Edits to a minibinder against a Spirosoma transposase domain

The target was the Transposase IS110-like N-terminal domain-containing protein from Spirosoma.

Target sequence: MDIRHCIGIDVSKNTLDWAVYANKGIVWQTQSENSPTAIRAVIKQLQALPDFDRSNCVVCMEHTGLYNAHALEVFFQAQLPIWLEASLHIKQAGGLQRGKSDSIDAQRIAEYAYRFQDRTRLWKPARPVMKKLWDRPCG

Starting binder sequence: DDFDDDMTAEENVESALTLLDIIAMFSGEIVARFGRRRRRRGRLSREDLEELIDRVEAAMDALEHARMKLRRAREQ

Backbone model:
């Protein structure tokens, strides 16, 4: 799979930090509230990026428990591919930065997704997905 | 509020059910994580309790959104 836009999101209780890795670097960054409205607004901005296409992107987040809930729900409904990754895997990929408290920011998550995109495992809800959400414009 | 963003009744219901599924999945993980910490240490620290409270508050927020979507769908 050749992923053109790797979107990294640093998820906190009240805020999301966003970074997009494309081509040879970070091409876009922003911060938003951790709310469905704010997330949808950022998705509109992402869709305006040059050459952006949901078929060759991935949204990567650390597993933060329930702080991911709005992002997971909104991205799933928007049909964006979601990669929910263990914090340890992202930290280990960062190399020899041992012995310091590491804050993993959105840029590092986006870079991780780009570097390790052959290991992408897409998240989906446990329940069956309604077919008409995928095949019809209005459901 | 974004629940008024031209979502159909069916889309609001699907959104709410997705939130409920997420809450159920992650609540089980939270119980396991803090249960293991409690067994290892004999009790949860003040910091552990603050972290757990924050997770409960995130669940409450997600439930409130699910409720609002269902109320919207009922009106449509």
């Amino acid at each position: 799979m050749d992923i053109r836009h790797c979107i990294g999101i640093d998820v906190s209780k009240n805020t999301l930090d966003w970074a997009v890795y494309a081509n040879k670097g970070i091409v876009w960054q922003t911060q938003s509230e951790n709310s469905p409205t704010a997330i949808r607004a950022v998705i509109k901005q992402l869709q305006a990026l040059p050459d952006f296409d949901r078929s060759n992107c991935v949204v990567c987040m650390e597993h933060t428990g329930l702080y991911n809930a709005h992002a997971l729900e909104v991205f799933f409904q928007a049909q964006l591919p979601i990669w929910l990754e263990a914090s340890l895997h992202i930290k280990q990929a960062g190399g020899l930065q041992r012995g310091k408290s590491d804050s993993i920011d959105a840029q590092r998550i986006a870079e991780y997704a780009y570097r390790f995109q052959d290991r992408t495992r897409l998240w989906k809800p446990a329940r069956p997905v309604m077919k008409k959400l995928w095949d019809r414009p209005c459901g | 509020d974004d629940f008024d963003d031209d979502m159909t009744a069916e889309e609001n219901v699907e959104s709410a059910l997705t939130l409920l599924d997420i809450i159920a999945m992650f609540s089980g993980e939270i119980v396991a994580r803090f249960g293991r910490r409690r067994r290892r240490r004999g009790r949860l620290s003040r910091e552990d309790l603050e972290e757990l409270i924050d997770r409960v508050e995130a669940a409450m927020d997600a439930l409130e959104h699910a409720r609002m979507k269902l109320r919207r769908a009922r009106e449509q």

Every structure and outcome described here was predicted by computation, and none was measured in an experiment.

Design 1. The edit D21M was predicted to be harmless, and the starting binder remained the incumbent, the best design so far. D21, in the binder's first helix, had hydrogen-bonded to the backbone of target A126 and rested against A126 and R127. Methionine, whose side chain could not make that bond, lay against target P125 and A126. Binder E14 and T18 also lost their polar links to target R127, so either these links mattered little or the new nonpolar contact made up for them.

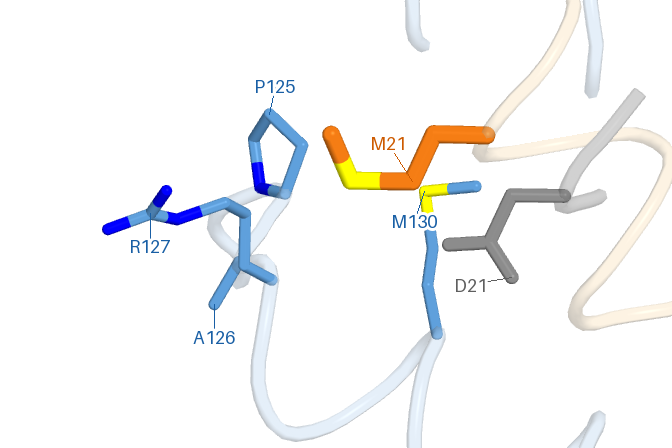
The binder edit D21M near target P125, A126 and R127, with the old side chain in gray, the new one in orange and target residues in blue. These views use one predicted model apiece and draw its polar contacts as dashes; the text counts only contacts that most of the models share.

Design 2. With R33K, computed binding stayed about level, and the edit was not kept. The arginine, further along the first helix, had only grazed target H63. Lysine preserved the positive charge but found no lasting partner. The hydrogen bonds from binder E14 and T18 to target R127 disappeared again, a further hint that they were dispensable.

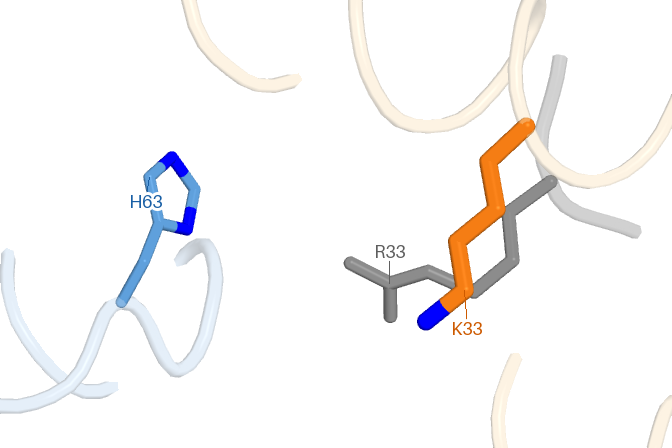
The binder edit R33K beside target H63.

Design 3. The predicted effect of E11M was neutral, leaving the incumbent in place. The glutamate, in the first helix, had made no consistent contact with the target, and methionine merely brushed target Q77. A hydrophobic side chain generally pays off when it is buried, and this position probably lay too far out for that.

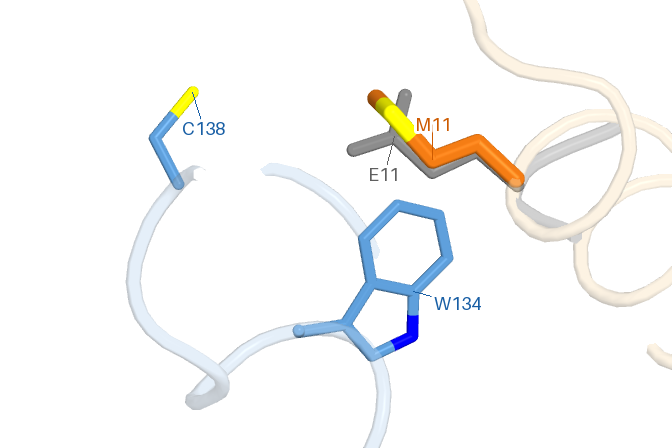
The binder edit E11M, shown with target W134 and C138.

Design 4. T18Y was predicted to destabilize the complex greatly and was discarded. From the first helix, the threonine had sat against target E73 and hydrogen-bonded to Q77 and R127. The tyrosine design could not be placed reliably on the target, so its contacts offered no explanation. One plausible inference was that a large aromatic ring did not fit a site that suited a small polar side chain.

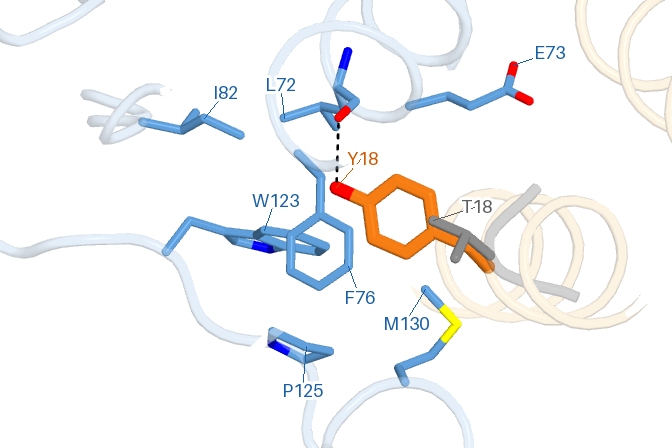
The binder edit T18Y among target residues including E73, F76, W123 and P125.

Design 5. Computed binding went down sharply with I22F, and the incumbent kept its isoleucine. That first-helix residue had nestled among target A69, L72, E73 and W123, a largely hydrophobic patch. No trustworthy arrangement of the complex emerged with phenylalanine. Since both side chains are nonpolar, the likely trouble was size and shape, with a rigid, flat ring replacing a compact, branched group.

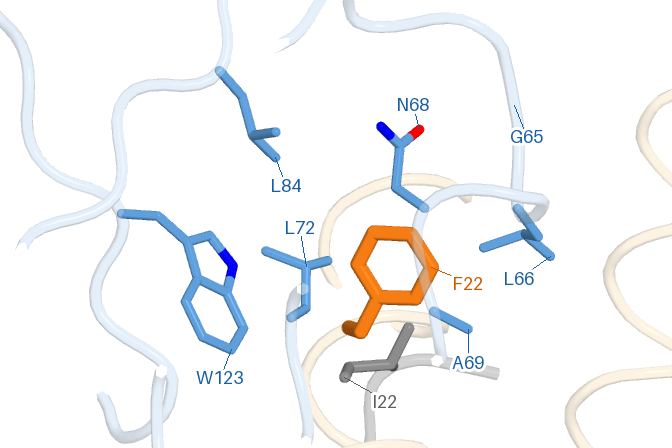
The binder edit I22F with surrounding target residues, including A69, L72 and W123.

Design 6. R55Q was predicted to boost binding greatly, and this design became the incumbent. In the binder's second helix, the arginine had hydrogen-bonded to the backbone of target T64 and to Y67, while also leaning on that tyrosine. Glutamine bonded to the backbone of both T64 and L66 in the target. An amide can donate and accept hydrogen bonds, whereas the arginine side chain only donates, which may have made glutamine the better match for this stretch of backbone. Elsewhere, binder D54 settled against target K13, and E14 and T18 gave up their polar links to target R127.

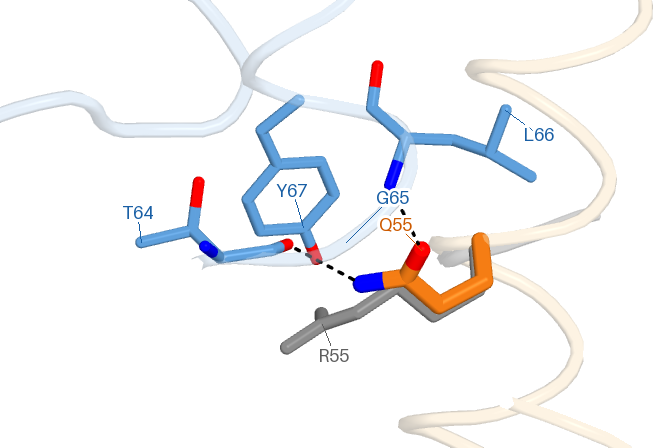
The binder edit R55Q beside target T64, G65, L66 and Y67.

Design 7. The predicted effect of T18K, made on the incumbent that now carried Q55, was strongly negative, and it was dropped. Lysine stayed against target E73 and reached F76 and P125, but lacked the threonine's hydrogen bond to target Q77. Putting a positive side chain near that glutamate produced no salt bridge. Taken with T18Y, the result suggested that the site favored a short polar residue, and that touching more of the target was no benefit in itself.

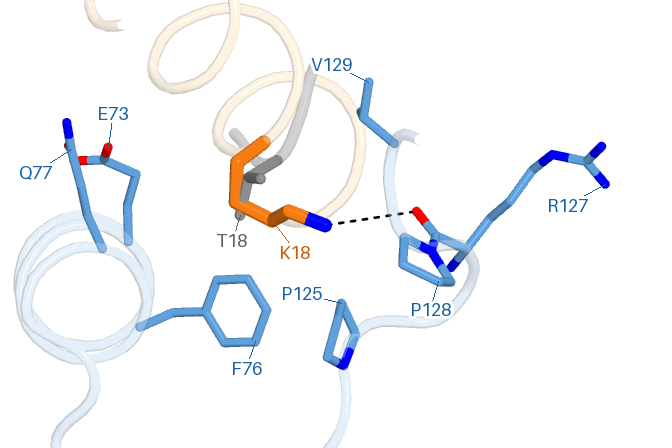
The binder edit T18K, with target residues including E73, F76, Q77 and P125.

Design 8. Q55Y was predicted to diminish binding, so glutamine stayed. Tyrosine lay against target L66 but made none of the glutamine's hydrogen bonds to the target backbone. Binder D54 also lost its salt bridge and close contact with target K13, and binder I30 parted from target L66. A new contact between binder L19 and target A69 apparently did not compensate.

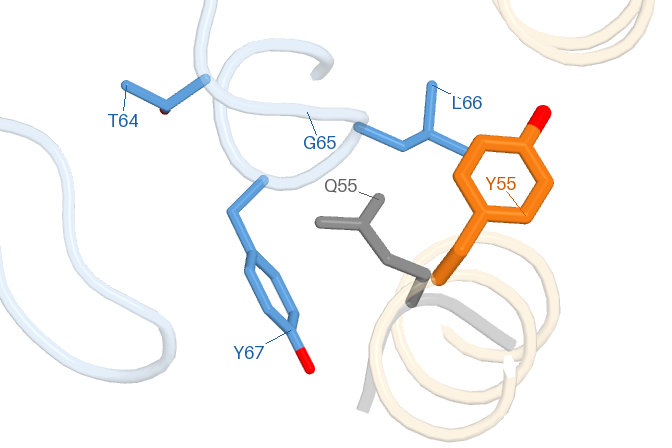
The binder edit Q55Y next to target T64, G65, L66 and Y67.

Design 9. A58V was predicted to be very harmful and was not carried forward. The alanine, in the second helix, had fitted against target L66 and Y67. Valine kept those neighbors and added target K13, so the contacts alone did not explain the loss. Its branched side chain may have crowded a place where the chains approached closely, and valine is also less favorable than alanine within a helix.

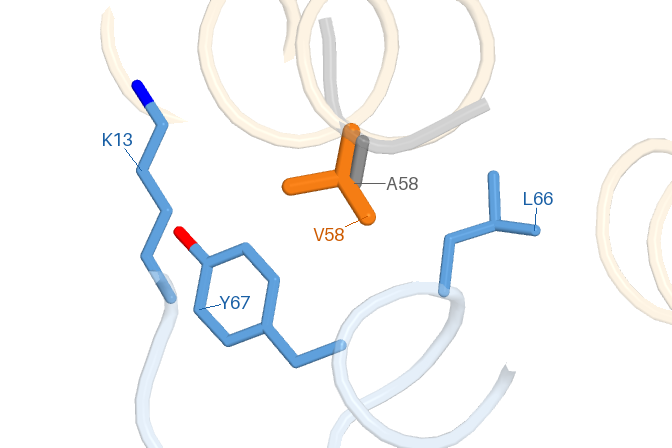
The binder edit A58V with target K13, L66 and Y67.

Design 10. With D61T, computed binding went down steeply, and the incumbent stood. The aspartate, in the second helix, had hydrogen-bonded to target H70, which threonine scarcely reached. Binder D54 also lost its contact with target Y67. A carboxylate is a good acceptor for a histidine's ring NH, and the neutral threonine probably lacked the reach and geometry to replace it.

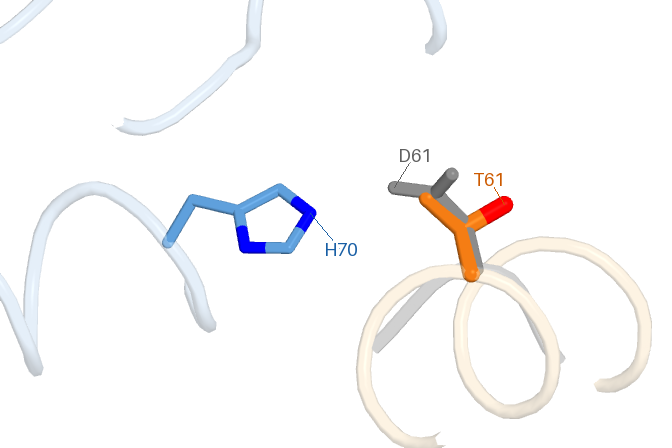
The binder edit D61T beside target H70.

Design 11. F26L was predicted to stabilize the complex, and it joined R55Q in a new incumbent. In the first helix, phenylalanine had touched target H63, G65, L66, L72 and L84. Leucine kept G65, L66 and L72 and exchanged the others for N68 and A69. Binder I30 gained contact with target G65, while binder E29 lost its hydrogen bond to target H63. The smaller, still hydrophobic side chain may have let the binder sit more snugly against the target helix.

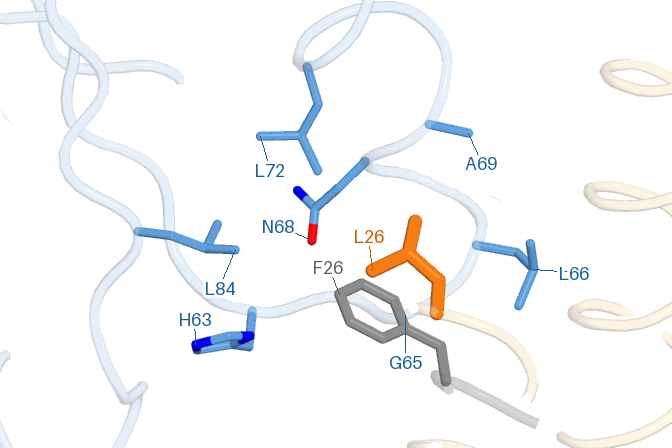
The binder edit F26L among target H63, G65, L66, N68, A69, L72 and L84.

Design 12. D21E made no appreciable difference to computed binding and was set aside. In this incumbent, the aspartate only skimmed target P125 and A126. Glutamate carried the same charge farther out but added just a faint touch on target V129, consistent with a position on the rim of the interface. The hydrogen bond between binder E29 and target H63 returned without evident benefit.

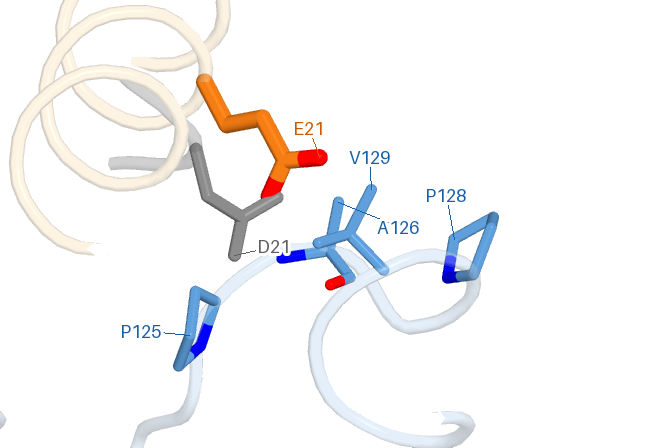
The binder edit D21E near target P125, A126, P128 and V129.

Design 13. The charge reversal E29R was predicted to be harmless, though it did not displace the incumbent. The first-helix glutamate had been in only marginal contact with target H63, whereas arginine lay against that histidine and hydrogen-bonded to it. Binder D21 also gained contact with target R127. The bond to H63 may have been worth little because exposed polar groups can bond to water about as well as to each other.

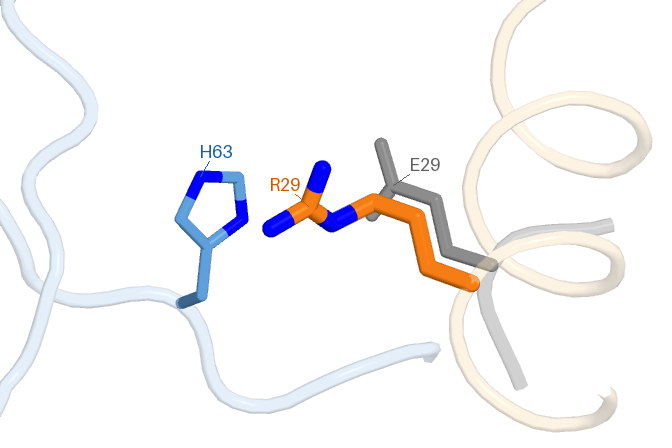
The binder edit E29R next to target H63.

Design 14. For E14P, the predicted effect was negligible, and glutamate was retained. Both residues made only glancing contact with target Q77. Proline usually disrupts a helix because it lacks a backbone NH, and the contacts did not show why the first helix tolerated it here. The result was therefore no reason to expect the same tolerance elsewhere.

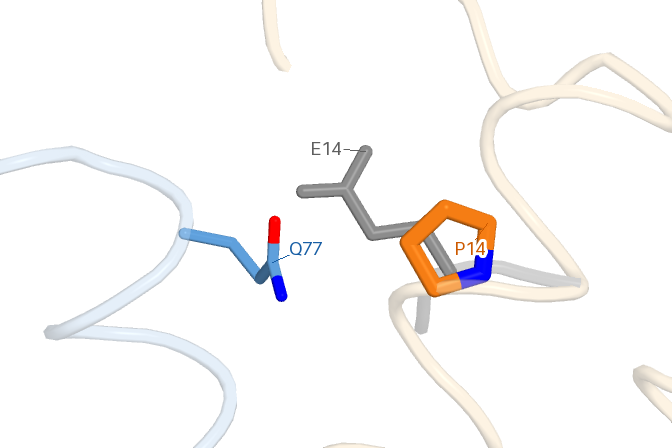
The binder edit E14P near target Q77.

Design 15. H65Y left computed binding essentially unchanged and was not adopted. Like the histidine it replaced in the second helix, tyrosine rested on target P36 and H70, and it added a hydrogen bond to target R40. Binder D21 came against target R127, and binder E29 bonded to target H63. The site seemed to accept either ring, and once more, added polar contacts did not amount to a predicted gain.

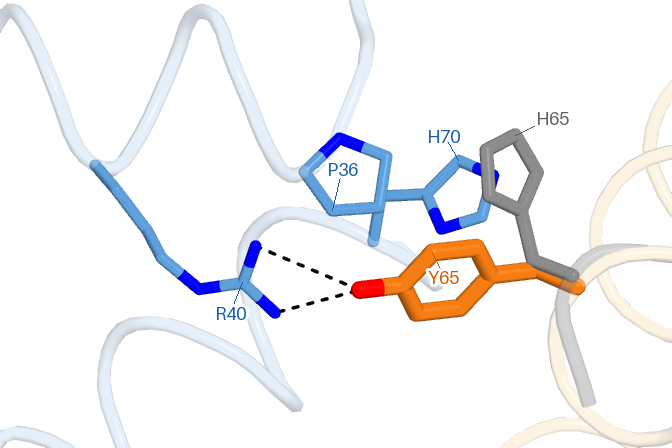
The binder edit H65Y with target P36, R40 and H70.

Design 16. D4E was predicted neither to stabilize nor to destabilize the complex, so the incumbent stayed. The aspartate, in a loop near the binder's N terminus, had formed a salt bridge with target R40. Glutamate held no persistent contact, although binder D21 again met target R127. The salt bridge probably contributed little, as is common for exposed charges on loops.

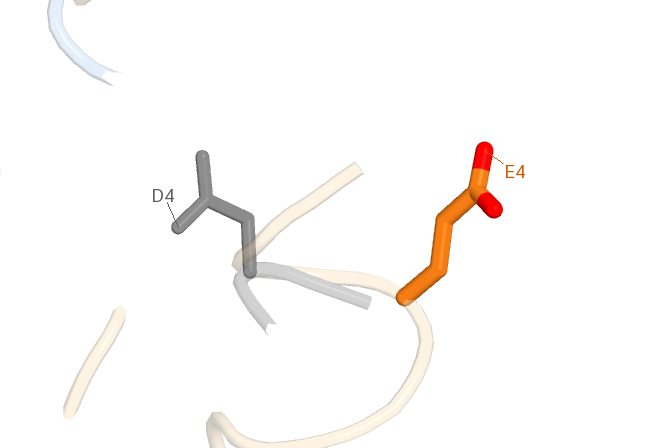
The binder edit D4E, with the old binder laid onto the new pose and no target residue close enough to be drawn.

Design 17. Computed binding held steady with D21W, and the edit was left behind. Tryptophan spread over target W123, P125 and A126, where the aspartate had hardly made contact. Methionine, glutamate and tryptophan had now each performed about as well as aspartate at binder position 21. That suggested an open edge with room for bulk but little reward for it.

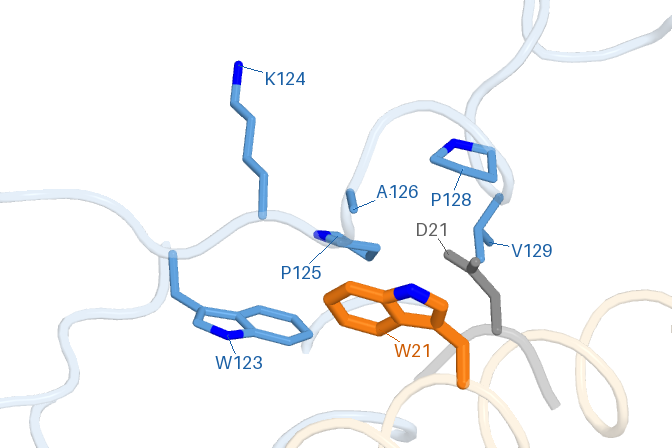
The binder edit D21W beside target residues including W123, P125 and A126.

Design 18. Q55Y, this time made on the incumbent carrying L26, was predicted to diminish binding severely and was rejected. Glutamine had hydrogen-bonded to the backbone of target T64 and L66 while fitting against G65 and Y67. Tyrosine covered that whole stretch but formed no hydrogen bond to it. Both tyrosine designs lost the backbone bonds and both fared worse, which supported the inference that surface contact could not substitute for them.

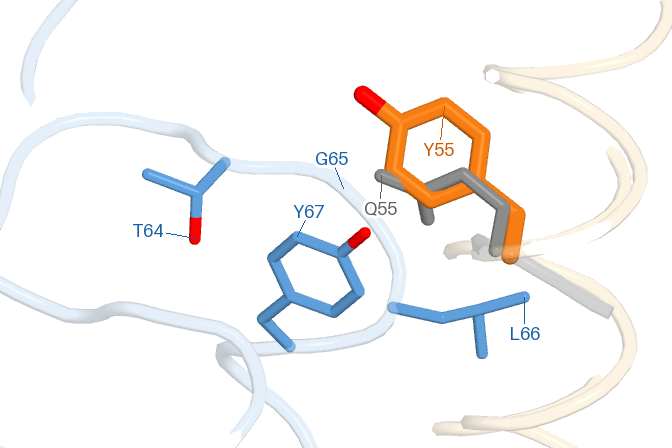
The binder edit Q55Y, drawn with target T64, G65, L66 and Y67.

The best design overall was design 11, carrying R55Q+F26L. Its computed binding was far better than that of the starting binder, and its interface was predicted with confidence.

Final binder sequence: DDFDDDMTAEENVESALTLLDIIAMLSGEIVARFGRRRRRRGRLSREDLEELIDQVEAAMDALEHARMKLRRAREQ

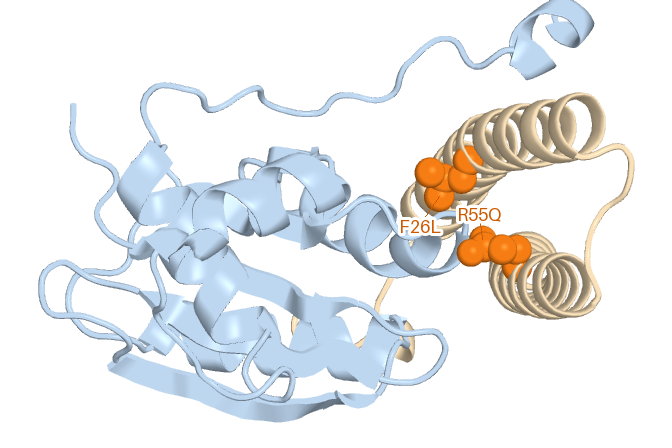
The whole final complex, with the target in pale blue, the binder in pale orange and the side chains that differ from the start as orange spheres.

The predictions favored a binder that met the target region from T64 to Q77 with compact, closely fitted side chains. On the binder's first helix, that meant a small polar threonine at 18, bonded to target Q77, and aliphatic residues at 22 and 26, with isoleucine by target L72 and W123 and leucine by target L66 and A69. On the second helix, it meant a glutamine at 55 to pair with the backbone of target T64 and L66, a small alanine at 58 against target L66 and Y67, and an aspartate at 61 for target H70. The salt bridges from binder D54 and E57 to target K13 and the hydrogen bond from binder S15 to target E73 were present in both the starting and final designs, but no edit tested them directly.

The predictions argued against long or bulky residues at binder position 18, aromatic rings at 22, 26 and 55, added bulk at 58, and loss of the hydrogen bond at 61. Binder positions 4, 11, 14, 21, 29, 33 and 65 tolerated the edits tried but gained nothing from them. For this target, predicted binding depended more on close fit and well-placed hydrogen bonds in the center of the interface than on extra contacts around its edge.